Biochemist: A tyrosine set among arginines marks this site on a DUF4224 domain-containing protein from Betaproteobacteria.

The target sequence is: MNPTLTASELEAITGYRTPSRQLQTLHDRGFTRAYRNRLGEVVLERPHYDAVCRGEYARTNQTRPTVNTTFLRRAA

The starting minibinder, 77 residues long, is: SNQDEELDEDLAAMSKDTMVDNFQYFLLRVLLAGGEESEEIRDLARQARRIGTIMKRKYPDAYEEVYAAVVAAAASQ

Folding the sequences together gives this model.
Amino acid sequence: MNPTLTASELEAITGYRTPSRQLQTLHDRGFTRAYRNRLGEVVLERPHYDAVCRGEYARTNQTRPTVNTTFLRRAA
Amino acid sequence: SNQDEELDEDLAAMSKDTMVDNFQYFLLRVLLAGGEESEEIRDLARQARRIGTIMKRKYPDAYEEVYAAVVAAAASQ
Repeated sequence: MNPTLTASELEAITGYRTPSRQLQTLHDRGFTRAYRNRLGEVVLERPHYDAVCRGEYARTNQTRPTVNTTFLRRAA
Repeated sequence: SNQDEELDEDLAAMSKDTMVDNFQYFLLRVLLAGGEESEEIRDLARQARRIGTIMKRKYPDAYEEVYAAVVAAAASQ
């Protein structure tokens, strides 16, 4: 299963191929973590998509990445 | 750059709540990367800085609240 929605899935869900229209549609539907990457393509992570569709997204991010925690103190 | 103009267009259409969620997510991704600077992380940092500049000007209380919350979440790992 792909970690982000595919281009075909994004087109089917939003009805657009144009990234700016895709993004605005996703934001209007509550996918508030959707964004455009450095290639200008819309990124929507599948766990975020699933959480919104289940009505379970209210500032809780179920897709928070698991990272090596030894580096967190350097950023803070 | 063209990427910054695209971001500005996206931001012009964003509600406050969406802008806050994007900022929170990007900043968290950058902090959890722990100093690694892939092209993706650099791009997210760029977006976070641009959103943060706008939020600090337009929604300073929300900016400070979100920034503090993300730093605390990252530190709790």

How do they meet?

Structural biologist: Three binder helices face the target around that tyrosine, Y35, and its neighbors R33, R36 and R38. All structures and outcomes here are predicted by modelling, with no experiment behind them.

Biochemist: What happens with L31A and L32F in the binder's second helix, plus E39M in its third?

Structural biologist: The predicted effect is neutral, so the starting design remains the parent. The binder shifts, and F32 loses the leucine's contact with target L72. Position 31 has no stable contact either way, and methionine rests against target R38 as the glutamate does.

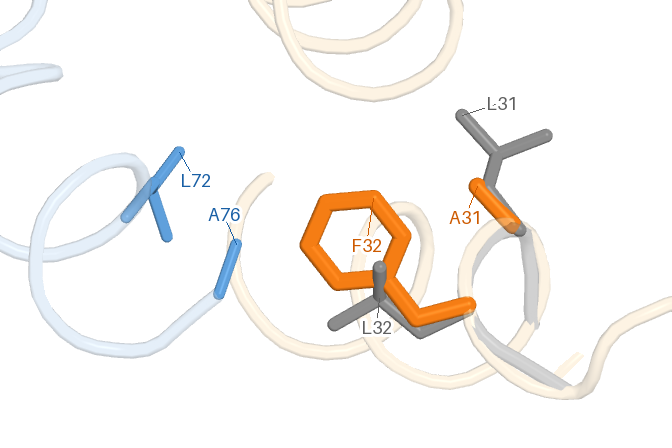
L32F and L31A near target L72 and A76, with the old binder overlaid on the new pose, old side chains gray, new ones orange and target residues blue. Each close-up shows one of several predicted models, with close polar atoms joined by dashes; some don't hold up in repeat predictions, and the text doesn't count them.

Biochemist: And a candidate with E6D in the first helix, M14L in the following loop, and L32A?

Structural biologist: Its predicted effect is negative, with no reliable placement on the target. In the parent, these residues lie against target R36, H27 and L72, respectively. Shorter side chains may fall short of those partners.

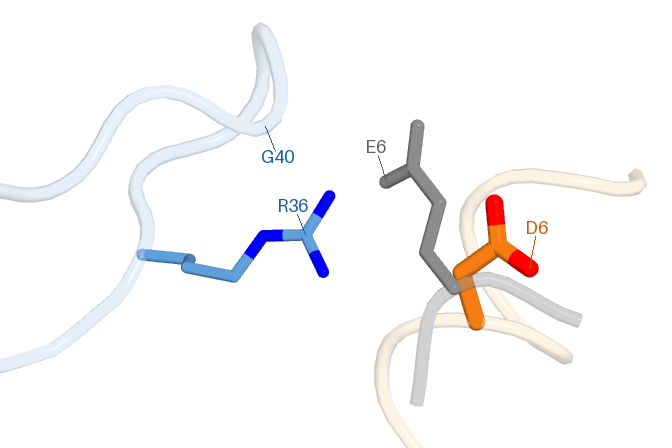
E6D with target R36 and G40.

Biochemist: What about Q3R and E6Y in the first helix, with R29K in the second?

Structural biologist: Negative again in the prediction, and the pose is uncertain. The parent's Q3 hydrogen-bonds to the backbone of target R38, and its R29 forms a salt bridge with target E45. Adding an arginine and removing an acid may suit this positively charged surface poorly.

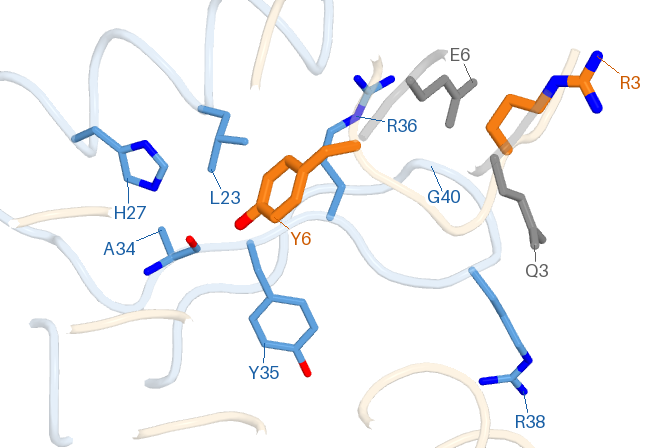
E6Y and Q3R overlaid on the parent's pose, near target Y35, R36 and R38.

Biochemist: Suppose we combine E6S, Y25W in the second helix, and Q77I at the binder's tail.

Structural biologist: The predicted effect is negative, and no dependable pose emerges. Binder Y25 lies against target R33 and Y35 and hydrogen-bonds to E45; tryptophan is bulkier and lacks that hydroxyl. The contacts of E6 with target R36 and Q77 with target L72 are also at stake.

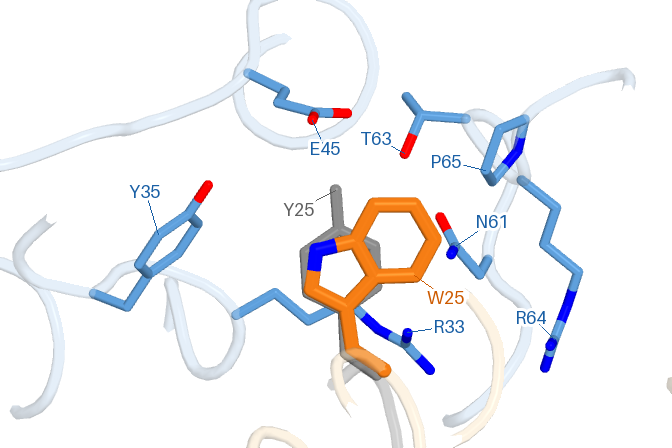
Y25W overlaid on the parent's pose, near target R33, Y35 and E45.

Biochemist: How does Q3P fare alongside D17A and L28Y, both in the second helix?

Structural biologist: The prediction is essentially unchanged, and the parent stays. P3 gives up the hydrogen bond and only grazes target R38, while A17 brushes target Q62. In the shifted pose, Y28 gains contact with target L72, but binder L32 leaves it and binder E39 leaves R38. Gains and losses may cancel.

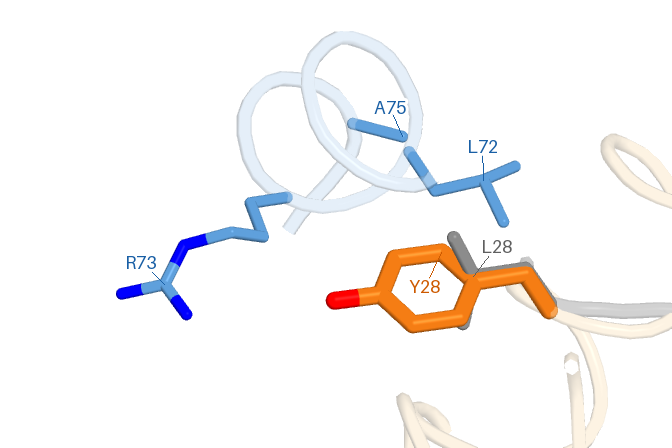
L28Y near target L72, R73 and A75, with the old binder overlaid on the new pose.

Biochemist: Take D10Y in the first helix, D21S in the second, and Q77G.

Structural biologist: Here the predicted effect is strongly negative, without a trustworthy pose. The parent's D10 touches target L23 and forms a salt bridge with R36, which tyrosine cannot do. Serine may not reproduce the hydrogen bond from D21 to target T32, and glycine has no side chain to offer L72.

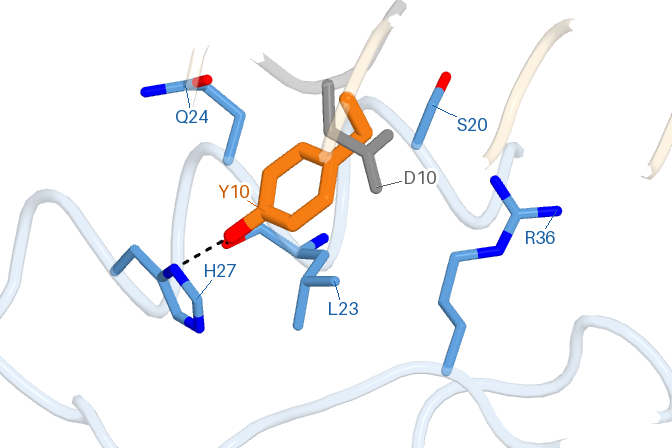
D10Y with target S20, L23, H27 and R36.

Biochemist: What of T18Y and D21N in the second helix, with D43Y in the third?

Structural biologist: They have a large negative predicted effect, leaving the placement unresolved. Binder T18 sits against target H27 and T32, and D43 hydrogen-bonds to the backbone of target R38. Tyrosines could crowd both spots, and the candidate sheds two negative charges.

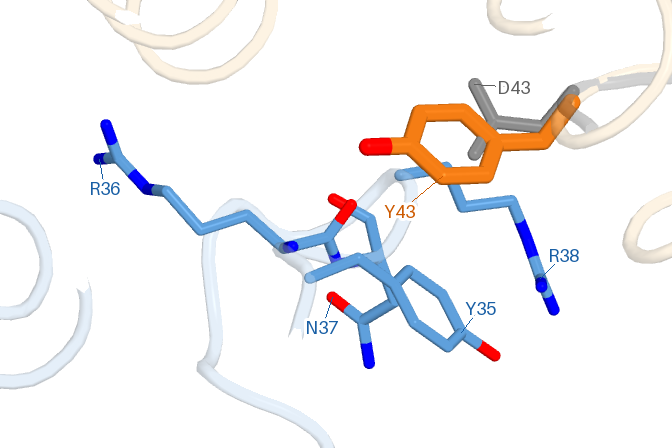
D43Y overlaid on the parent's pose, near target Y35, R36, N37 and R38.

Biochemist: And L7T in the first helix, with D17A and F26H in the second?

Structural biologist: The predicted effect is strongly positive, making this the new parent. Histidine keeps the phenylalanine's contact with target Y35, adds R33, and hydrogen-bonds to the R33 backbone, which a phenyl ring cannot. T7 has no lasting contact, and A17 skims target N61 and Q62.

The binder also shifts: D4 gains hydrogen bonds to target S20 and R36, while Q3 loses its bond to R38 and D10 leaves L23 and R36. Histidine is a plausible contributor, but it is not isolated.

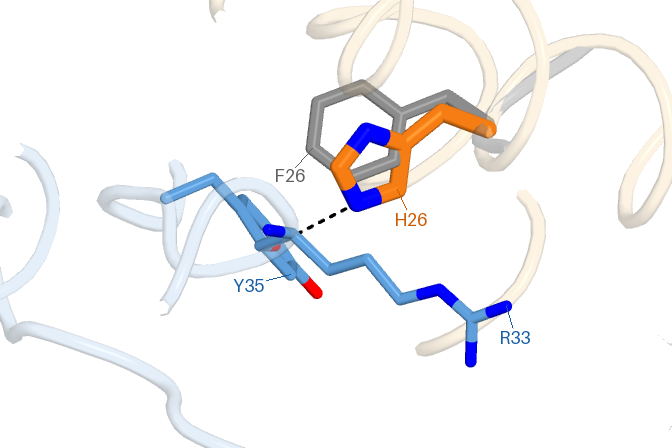
F26H with target R33 and Y35, the old binder overlaid on the new pose.

Biochemist: What comes of L28G, with E39D and R46Y in the third helix?

Structural biologist: A positive predicted effect, and all three are carried forward. D39 retains the salt bridge to target R38 and adds a hydrogen bond to it through the binder's backbone. Y46 lies against both N37 and R38, perhaps a better neighbor than another arginine. G28 trades contact with target V67 for a faint touch on F71 and L72. As the pose shifts, binder R42 meets R38 and binder D21 leaves target Y57.

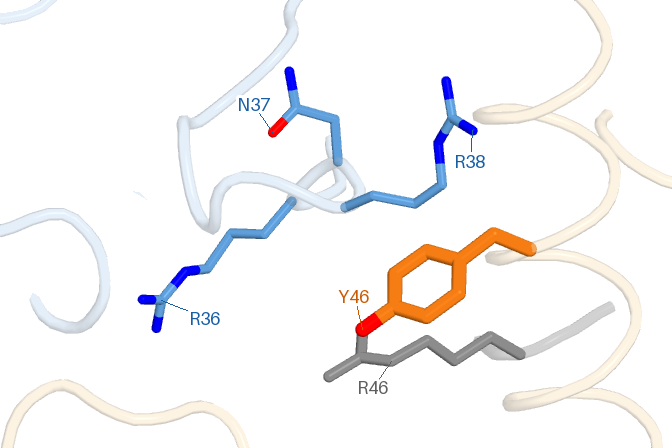
R46Y with target R36, N37 and R38.

Biochemist: How about A17M, Y25H and R29K, all in the second helix?

Structural biologist: The prediction turns sharply negative. H25 hydrogen-bonds to target R33 but loses the tyrosine's bond to E45 and contact with F71. K29 keeps the E45 salt bridge, and M17 makes only glancing contacts. That points toward position 25, although binder Y46 also loses target N37.

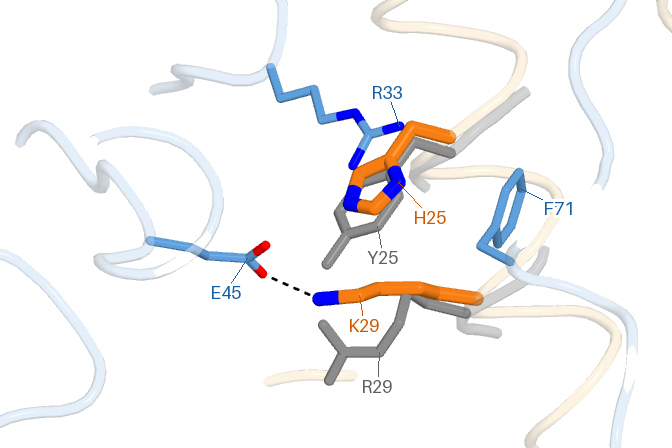
Y25H and R29K with target R33, E45 and F71.

Biochemist: Consider Q3Y, D21S and Y46Q.

Structural biologist: The predicted effect is very negative, and the binder finds no convincing position. Q3 has no stable contact in this parent, but D21 now pairs with target R33 as well as bonding to T32. Serine cannot form that salt bridge, and glutamine removes the ring lying against target N37 and R38.

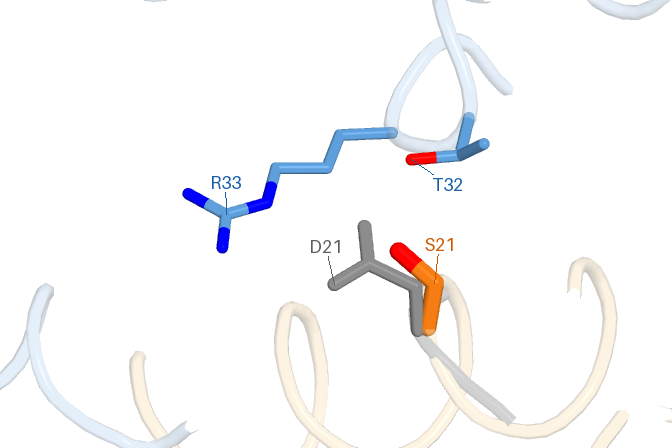
D21S overlaid on the parent's pose, with target T32 and R33.

Biochemist: What if Q24N and Y25F in the second helix join V70E in the fourth?

Structural biologist: That is strongly negative in the prediction. F25 still touches target R33 but, lacking the hydroxyl, cannot bond to E45. The shorter N24 loses the glutamine's contacts with target V67, N68 and F71, and E70 drops only marginal ones. The binder shifts, and its D21 and H26 lose their polar links to R33.

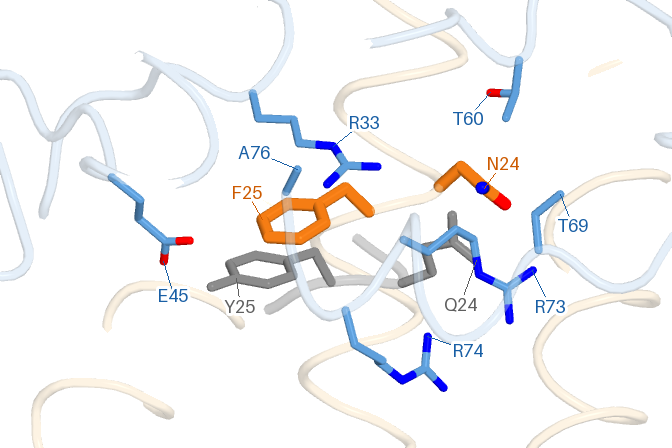
Y25F and Q24N with target residues including R33 and E45.

Biochemist: And D21L and Y25H, with L44H in the third helix?

Structural biologist: A large negative effect is predicted, with a different pose. L21 rests on target H27 instead of T32 and R33. H25 moves to target Y35 and the R36 backbone, abandoning E45, while H44 exchanges Y35 for R38. These new contacts apparently fail to make up for the old ones.

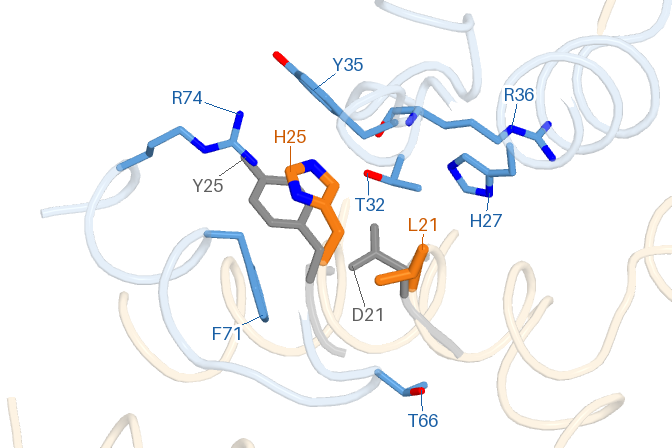
Y25H and L21 from D21L near target H27, T32, Y35 and R36, with the old binder overlaid on the new pose.

Biochemist: What do D4E and E6R in the first helix do together with D43E?

Structural biologist: Their predicted effect is heavily negative, with no credible pose. The parent's D4 hydrogen-bonds to target S20, and D43 engages both the backbone and the charge of target R38. Glutamate keeps the charge but may overshoot these partners, while R6 could repel target R36.

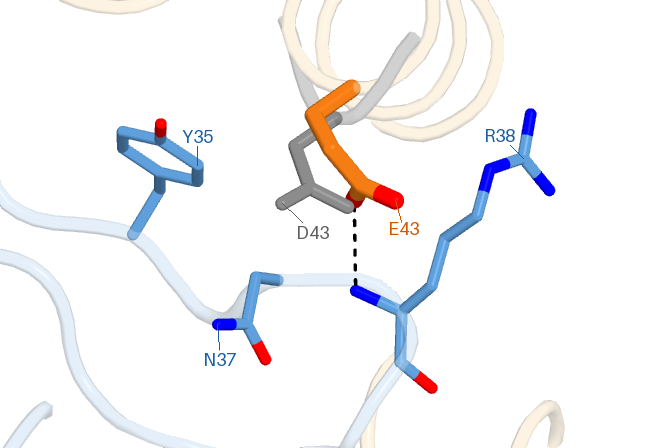
D43E with target Y35, N37 and R38.

Biochemist: What about L11I in the first helix, R42L in the third and E64R in the fourth?

Structural biologist: The predicted effect is positive, and this candidate becomes the parent. Leucine keeps the contact with target R38 without placing a positive charge beside it, a likely reason for the gain. Positions 11 and 64 have no stable target contact before or after, though indirect effects are possible. Binder Q3 gains target L39 and G40, and E6 forms a salt bridge with R36. Binder H26 loses its bond to the R33 backbone, so that bond seems dispensable.

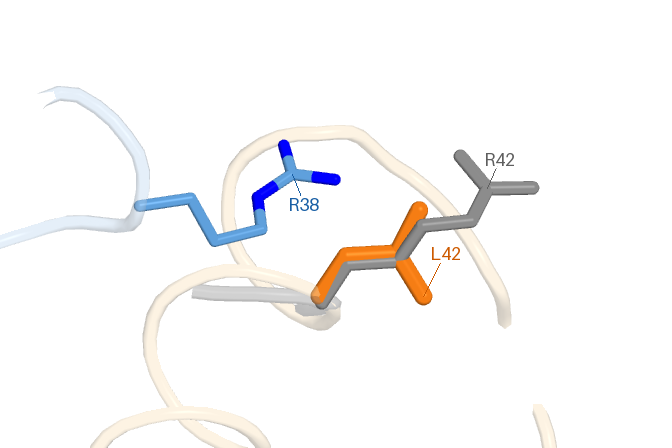
R42L with target R38.

Biochemist: How does the combination of Q3H, D21N and D43S fare?

Structural biologist: It is markedly negative in the prediction, and its placement is unreliable. Asparagine and serine can hydrogen-bond, but neither can maintain the salt bridges from D21 to target R33 and D43 to target R38. Histidine may also disturb the fit of Q3 against target L39 and G40.

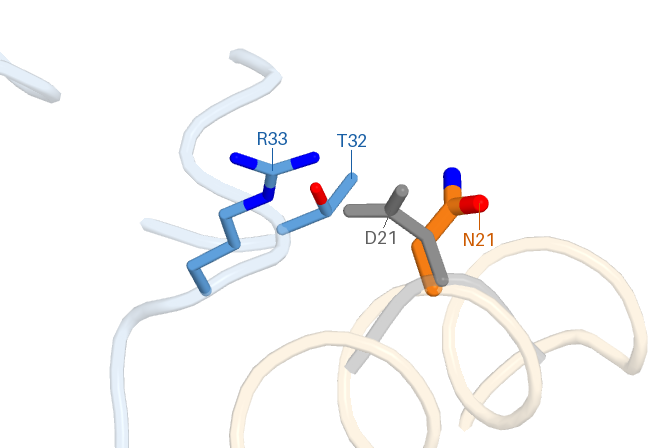
D21N overlaid on the parent's pose, with target T32 and R33.

Biochemist: And R29E, with L42D and Q47W in the third helix?

Structural biologist: The predicted effect is strongly negative. Reversing the charge at 29 removes the salt bridge to target E45. D42 scarcely reaches target R38 despite its complementary charge. W47 leaves target Y35 for R36, G40 and a bond to the N37 backbone, and in the shifted pose binder D21 loses its pairing with R33.

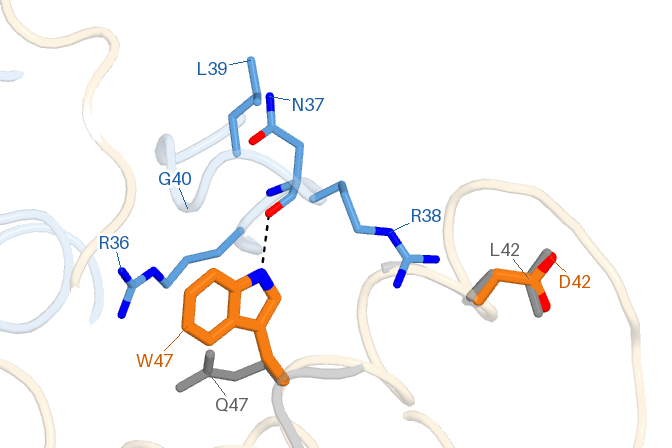
Q47W and L42D with target R36 through G40, the old binder overlaid on the new pose.

Biochemist: What happens with D10E, Y25P and L42Q?

Structural biologist: The predicted effect is again strongly negative, and the pose is undetermined. In this parent, D10 bonds to target S20, touches L23 and pairs with R36, a fit that glutamate might upset. Proline removes the ring and hydroxyl that meet target R33 and E45, and may distort the helix. Glutamine puts a polar group where leucine meets target R38.

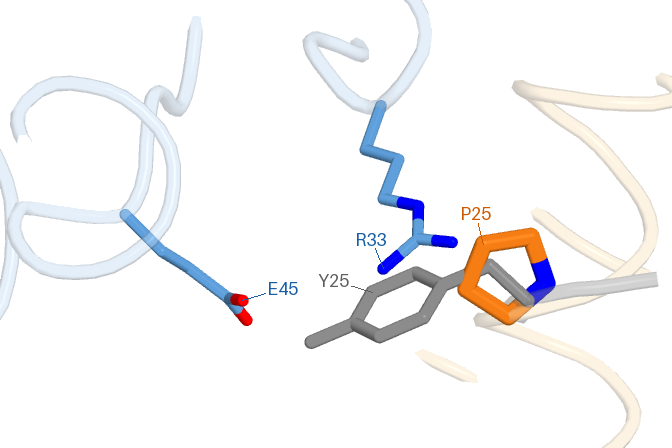
Y25P overlaid on the parent's pose, with target R33 and E45.

Biochemist: Which design comes out best overall?

Structural biologist: The one carrying L7T, L11I, D17A, F26H, L28G, E39D, R42L, R46Y and E64R. Its predicted effect relative to the start is strongly positive, and its interface is modelled with confidence.

Its sequence is: SNQDEETDEDIAAMSKATMVDNFQYHLGRVLLAGGEESDEILDLAYQARRIGTIMKRKYPDAYREVYAAVVAAAASQ

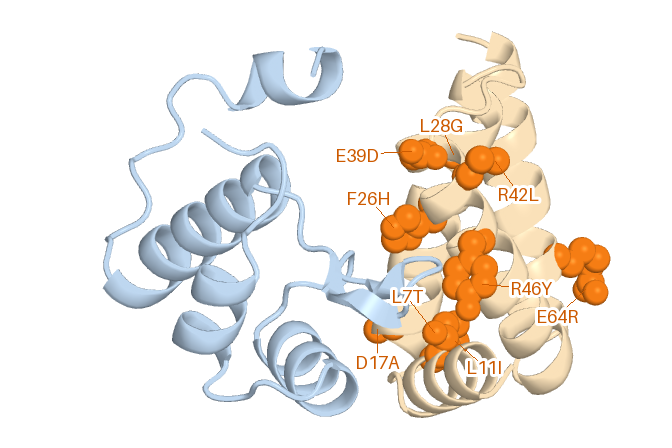
The final complex, with the target pale blue, the binder pale orange and side chains that differ from the start as orange spheres.

Biochemist: So what does this target want from a binder?

Structural biologist: The predictions favor acids facing its arginines: binder E6 and D10 at R36, D21 at R33 and T32, and D39 and D43 at R38. Around R38 they also favor uncharged packing from binder L42 and Y46. Target E45 is best met by the hydroxyl of binder Y25 and the positive charge of R29. Binder H26, L44 and Q47 cover target Y35, while M14 and T18 cover H27 and N22 bonds to the backbone of T32 and A34.

They disfavor positive charges beside the target's arginines, removing or lengthening the aspartates at 10, 21 and 43, and replacing E6 or Y25, even with close relatives. Because replacements always come in groups, these preferences are inferences, best supported where they recur, as at binder positions 6, 21, 25 and 43.